# A nanobody against Arabidopsis LPXK

The binder covers a surface formed by two helices, a short strand and neighboring loops on LPXK, a probable mitochondrial tetraacyldisaccharide 4'-kinase from Arabidopsis thaliana. Everything said here about structures and binding comes from computational prediction, not measurement.

Target sequence: IASSLYGVALQIRRSLYRYSLLQKHRLPVPVISVGNLSWGGNGKTPMVEYISQFLVDSGLTPLILTRGYAGGDEVKMLERHLRGGPVKIGVGANRAATAALFLDKYGCVDSSSLRSFFDLHERAQVWTISEKIGCIILDDGMQHWSLSRDLEIVMLNGLNPWGNGHLMPHGPLREPLLALERADVAVVHHVDLITKQSLRDIENMIQGFKKSIPIFYSKMVPKYLFDVKNARSHVALEALRCASVLCVSAIGSADAFVKSIEMTGAHYVDRLDFSDHHLFEAEDVETMSRRAKGLEHKSNCKPIIVVTEKDYDRDPEILKCLDSYTVLVLCSELQITPILETDVDSFNYTLMKALAAKFYVSS

Starting nanobody: QVQLVESGGGVVQPGRSLRLSCAASGFTFKESAMAWYRQAPGKQRELVAFISSGGDVTNYADSVKGRFTISRDNSKNTMYLQMNSLKPEDTAVYYCARVKAYESSGKYRTFDYWGQGTQVTVSS

Backbone model:
Amino acid sequence: IASSLYGVALQIRRSLYRYSLLQKHRLPVPVISVGNLSWGGNGKTPMVEYISQFLVDSGLTPLILTRGYAGGDEVKMLERHLRGGPVKIGVGANRAATAALFLDKYGCVDSSSLRSFFDLHERAQVWTISEKIGCIILDDGMQHWSLSRDLEIVMLNGLNPWGNGHLMPHGPLREPLLALERADVAVVHHVDLITKQSLRDIENMIQGFKKSIPIFYSKMVPKYLFDVKNARSHVALEALRCASVLCVSAIGSADAFVKSIEMTGAHYVDRLDFSDHHLFEAEDVETMSRRAKGLEHKSNCKPIIVVTEKDYDRDPEILKCLDSYTVLVLCSELQITPILETDVDSFNYTLMKALAAKFYVSS
Amino acid sequence: QVQLVESGGGVVQPGRSLRLSCAASGFTFKESAMAWYRQAPGKQRELVAFISSGGDVTNYADSVKGRFTISRDNSKNTMYLQMNSLKPEDTAVYYCARVKAYESSGKYRTFDYWGQGTQVTVSS
């Protein structure tokens, strides 16, 4: 019953915007929205980071807008990853108001400069725009209808794209699947963990709602580790080769995490899974120690404890209490996975084309 | 409508403690970062302490660091300021404020709603 009422509220909201009874705010810089249709790990935050880094490498300073309330640890992770670069991360419940405040504080690249940037970019010219904001990225922006966007990217979890097919609270969907009609680009995440048939079924479902939508594919690729006691010193993945490893996580995709560690060439891999979003406590640290000691006896090697970035960022200090063992954090990056004609260049071109279109008369 | 109501102020001797409370209503408290400001006679308002929506990030003015502790109870829609080792320089009107937006680095914060304030007087 609650899901049906939620569905009716969504229809009313949709009609109000469709018939222009509610007004969208327009911003003076290009706006990219990265969102999803369902709760769960569908690669949204890694995609925001990927786009941010791509824009920085292209010479534009992005502003990421996030609510940050339930996902304050996600903001911590983005800040840690993007620290030292020009990216601004603005936190506030009202995205349009937050955008206005940051554009006033830091300035924005004017329309003529942005037009010139996009006109010249394909000639391999490096444009350096210093500190002014040149693009806005809405983290979890799909359900935020009051702000006009130039590109709507929808992330789908390849392992579970539709949940049980029901809206909240009965199921994990935040909107009906028809909302895919608003997407300009769909990205199927975790494509390395699903069969080709599952991927084709997902593609067919997406195309059933929007026939010509570009579909891209992504996965998480392990890149390095760091020690919880020395986060600035990177450790190569090869350090796990021939090691005994205890994988500890409190995430929704523990199997994917453990598989990533197994693929490093570790000799012995054990796991200790907590429920998603579990905040580690002193008792948990003792459990980790006991499990590691058991593995030590079994393998005749002192094991390395490996955790996820999400678990580290929730409480970096609690993990330092594991004095007797090396505790490493596995750091992964989102990768656009080429499947047929959908490679990194094609995705990046799609981003730039959409941003450039803001500055031309179009239909 | 948003309301922020401070309480717990009073007159105390130097070295003593006070605990201020800010009762919040009219908005989703658990989703908002909050702050305490103070204004001493003849001076401009200054930030005393900041707390994120989840309570896991706090910041303090240098003049109160180590003596004051900001906290919140999202189940009671209430923010607190524990003020220890009070000095005459702490005499001010203390205001509860709702954060409108902030930068993750802490370099920039703005506020949209303020309480009426509660007087704290530290004197012999």

Residues are numbered sequentially along each chain, not by an antibody scheme. Each step mutates the running best, initially the starting nanobody, within its binding loops (CDR1 to CDR3).

## CDR3 at target Thr98, and the flanking loops

Step 1 is Lys30Thr+Ala101Leu. Binder Lys30 has no steady contact, while Ala101 rests against target Thr98 in a helix. Looking at this pair, the predicted binding verdict is strongly unfavorable. No reliable pose emerges, so contacts cannot explain the loss.

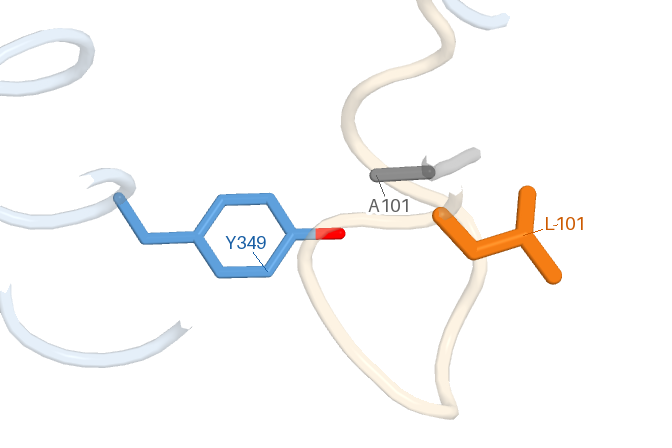
Ala101Leu near target Tyr349, with the old binder overlaid on the new pose (old side chain gray, new orange, target residues blue). These views use one predicted model apiece and draw its polar contacts as dashes; the discussion ignores those that don't recur across predictions.

Step 2, Lys30Gln+Ala101Trp, replaces the same free lysine and the same alanine beside target Thr98. Bottom line: much poorer predicted binding. The binder again has no dependable placement, and the effects of the two mutations cannot be separated.

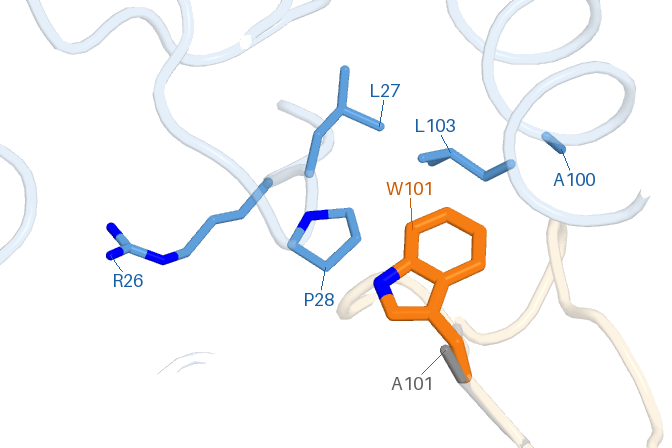
Ala101Trp near target Arg26, Leu27, Pro28, Ala100 and Leu103, with the old binder overlaid on the new pose.

Step 3 is Lys30Val+Ser53Glu. Binder Lys30 lacks a partner, and Ser53 in CDR2 grazes target Gly68 and Tyr69. The computed consequence is slightly strengthened binding, and this becomes the running best. Glu53 now lies against target Gly68, and Val30 brushes target Tyr69. A closer fit to this loop may account for the gain.

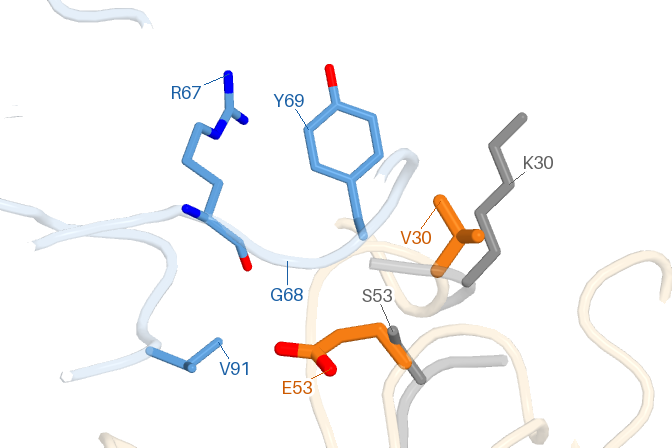
Lys30Val+Ser53Glu with target Arg67, Gly68, Tyr69 and Val91.

Step 4, Val30Lys+Ala101Val, changes the residues that brush target Tyr69 and rest on target Thr98. As a result, predicted affinity decreases sharply, and the pose is uncertain. Because the starting design docks with Lys30, Ala101Val is the likelier cause.

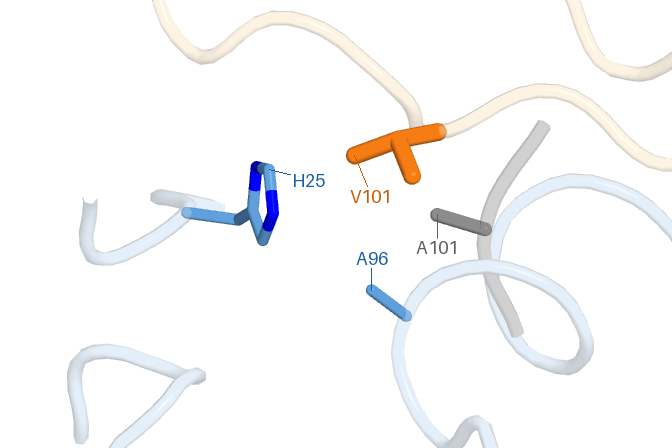
Ala101Val near target His25 and Ala96, with the old binder overlaid on the new pose.

## The target strand and its neighboring helices

Step 5 is Tyr102Met+Glu103Trp. Binder Tyr102 lies against target Val91, and their backbones share a hydrogen bond. Binder Glu103 contacts target Phe102 and hydrogen-bonds to target Tyr106. With both mutations installed, the design is predicted to prove a far inferior binder. No trustworthy pose remains to show which mutation is responsible.

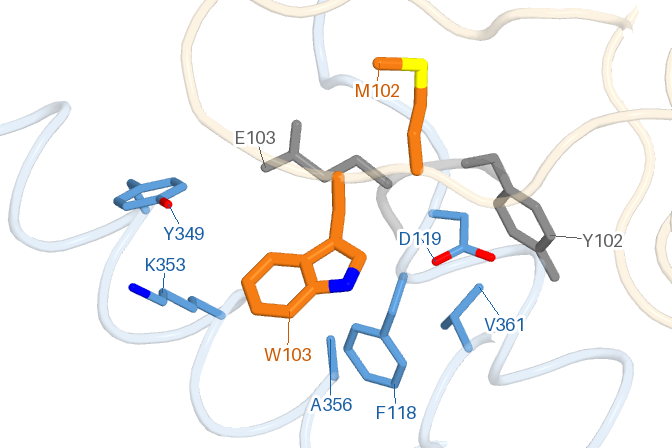
Tyr102Met+Glu103Trp near target Phe118, Asp119, Tyr349 and Lys353, with the old binder overlaid on the new pose.

Step 6 is Ala101Tyr+Ser104Val. Binder Ala101 touches target Thr98, while Ser104 hydrogen-bonds to target Glu79 and pairs backbones with target Ile89. The combination is expected to leave affinity about intact, and is not kept.

Tyr101 reaches target Gly92, Ala97, Thr98 and Leu101, so size alone cannot explain the earlier losses involving this position. Val104 keeps the backbone pairing and contacts target Tyr69, Val75 and Glu79. These gains may be offset elsewhere: binder Glu31 loses its salt bridge to target Arg67, and binder Lys100 leaves target Leu101.

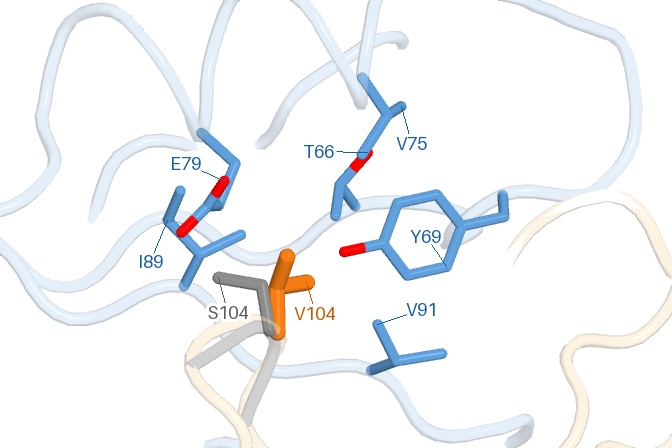
Ser104Val with target Tyr69, Val75, Glu79, Ile89 and Val91.

Step 7, Ala101Thr+Ser104Arg, revisits the alanine on target Thr98 and the serine by target Glu79 and Ile89. Looking at this pair, the modelled binding verdict is neutral, and the running best stands. Thr101 hydrogen-bonds to target Thr98, which the similarly shaped valine side chain cannot do. Arg104 forms a salt bridge with target Glu79, but binder Asp56 loses its own with target Lys76, perhaps an even trade.

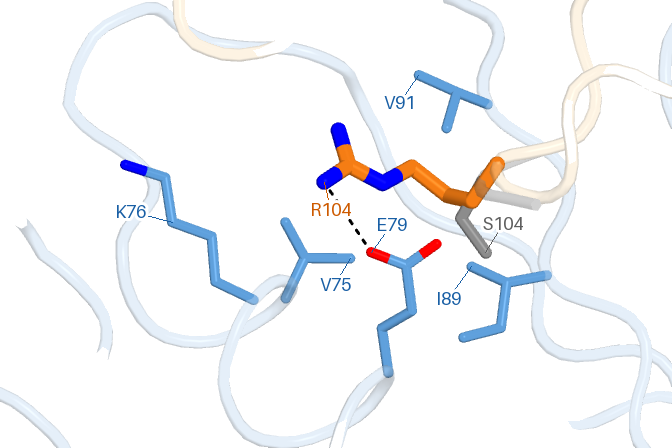
Ser104Arg with target Val75, Lys76, Glu79, Ile89 and Val91.

Step 8 is Val57Trp+Ser104Thr. Binder Val57 in CDR2 leans on target Lys76, and Ser104 engages target Glu79 and Ile89. Bottom line: greatly improved predicted binding, and both mutations carry forward.

Trp57 covers target Val75 as well as Lys76, Thr104 retains both of serine's hydrogen bonds, and binder Val30 settles onto target Tyr69. The broad indole plausibly buries more of the helix, while the branched threonine may favor the extended backbone needed for strand pairing. Neither mutation is tested alone.

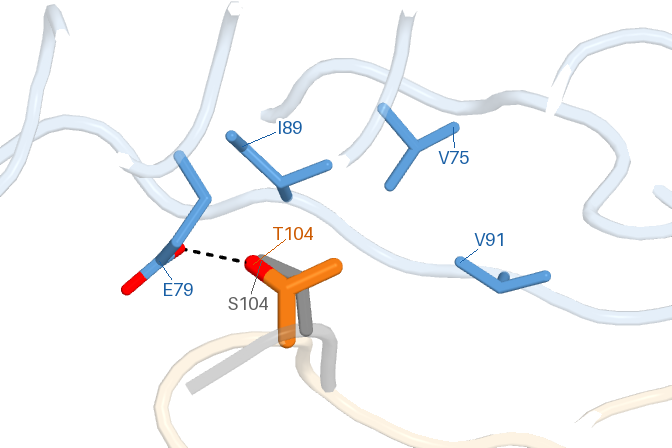
Ser104Thr with target Val75, Glu79, Ile89 and Val91.

## Side chains facing target Tyr69 and Leu101

Step 9, Val30Ile, lengthens the side chain resting on target Tyr69. The predicted consequence is preserved binding, and valine stays. Isoleucine meets the same ring, and its extra carbon apparently finds nothing more to cover.

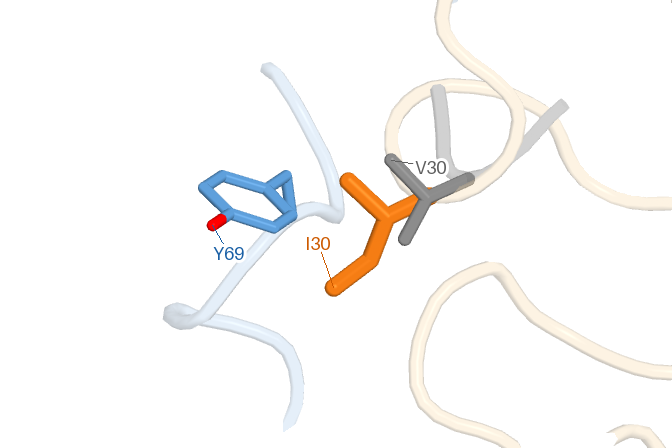
Val30Ile with target Tyr69.

Step 10, Thr110Ile, replaces a CDR3 residue that only skims target Leu101. As a result, computed affinity decreases, and the mutation is dropped. Ile110 sits more firmly on that leucine, but binder Thr104 loses its hydrogen bond to target Glu79, possibly reflecting a shift in the loop.

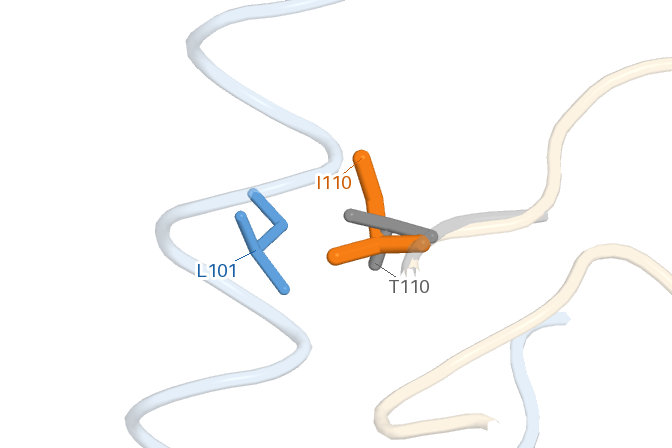
Thr110Ile with target Leu101.

Step 11, Thr110Tyr, puts a ring at the same light contact with target Leu101. With it installed, the design is predicted to be an equivalent binder, and the running best is unchanged. Tyr110 takes over contacts with target Leu101 and Phe102 from binder Tyr108, while CDR2 gains contacts with target Gly72, Asp73 and Glu79. The hydrogen bond lost in step 10 disappears here too, so its loss alone does not decide the outcome.

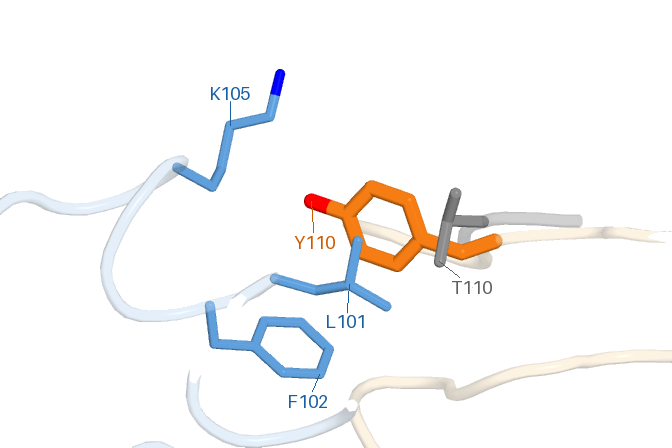
Thr110Tyr with target Leu101, Phe102 and Lys105.

Step 12, Thr110Val, swaps a hydroxyl for a methyl on the residue skimming target Leu101. It is expected to raise affinity slightly, and joins the running best. Val110 nestles against the leucine with no contacts lost elsewhere, probably because it adds nonpolar surface while keeping threonine's shape.

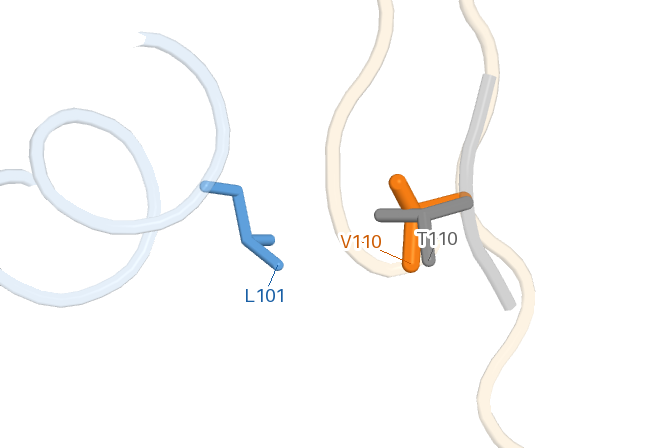
Thr110Val with target Leu101.

## CDR1 and the contact at target Val91

Step 13 is Val30Ile+Tyr102Arg. Binder Val30 touches target Tyr69, and Tyr102 lies along target Val91. Looking at this pair, the predicted binding verdict is unfavorable, and it is set aside.

Both positions keep their partners. Elsewhere, binder Glu53 leaves target Gly68, binder Tyr108 leaves target Leu101, and binder Asp56 trades a backbone hydrogen bond with target Lys76 for a salt bridge. Since Val30Ile alone is neutral in step 9, arginine is the likelier cause, perhaps because it suits the nonpolar target Val91 less well than a ring does.

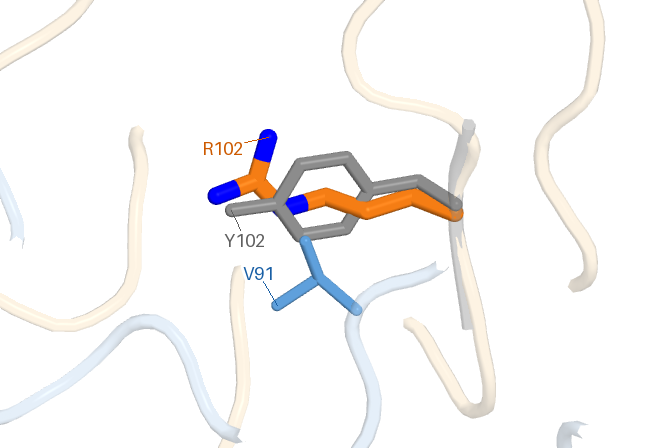
Tyr102Arg with target Val91.

Step 14 is Ser32Tyr+Tyr102Trp. Binder Ser32 has no lasting contact, and Tyr102 again starts against target Val91. Bottom line: improved predicted binding, and both mutations are kept. Tyr32 reaches target Ala93, Trp102 preserves the packing and backbone bond with target Val91, and binder Asp56 gains packing against target Lys76. More aromatic coverage likely helps, though each mutation's share is unknown.

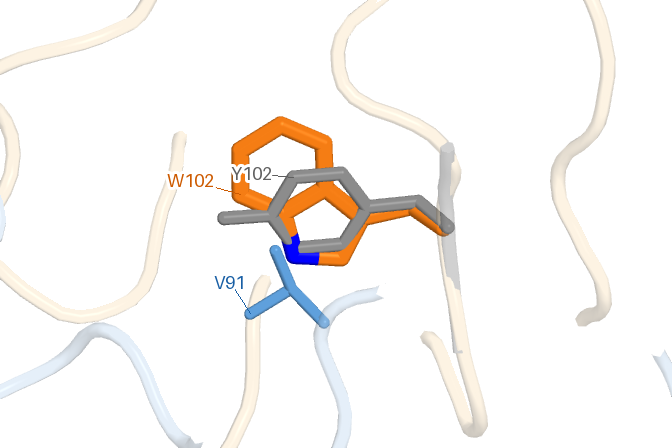
Tyr102Trp with target Val91.

## The interface as a whole

The step 14 design is the overall best, with predicted binding far better than the start. It carries Lys30Val+Ser32Tyr+Ser53Glu+Val57Trp+Tyr102Trp+Ser104Thr+Thr110Val.

Final sequence: QVQLVESGGGVVQPGRSLRLSCAASGFTFVEYAMAWYRQAPGKQRELVAFISEGGDWTNYADSVKGRFTISRDNSKNTMYLQMNSLKPEDTAVYYCARVKAWETSGKYRVFDYWGQGTQVTVSS

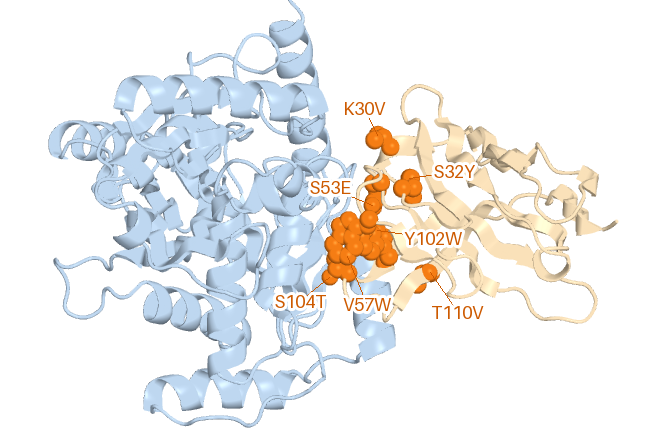
The final complex, with the target pale blue, the binder pale orange and side chains that differ from the start as orange spheres.

The predictions favor a CDR3 that pairs its backbone with target Val91 and Ile89, using an aromatic residue at binder position 102 and threonine at 104. Along the adjacent helix, they favor keeping binder Ala101 on target Thr98, Glu103 by target Tyr106, and Lys100 and Tyr108 on target Leu101, joined by a compact valine at 110. Around this core, the preferred design places tryptophan at 57 over target Val75 and Lys76, a branched nonpolar residue at 30 and glutamate at 53 on target Tyr69, glutamate at 31 opposite target Arg67, and tyrosine at 32 on target Ala93.

The predictions argue against binder Arg102, Ile110 and Tyr102Met+Glu103Trp. Binder position 101 calls for caution: variants carrying leucine, tryptophan or valine lose a reliable pose, while those with tyrosine or threonine only break even alongside a mutation at 104. Added contacts appear most useful when the existing ones survive.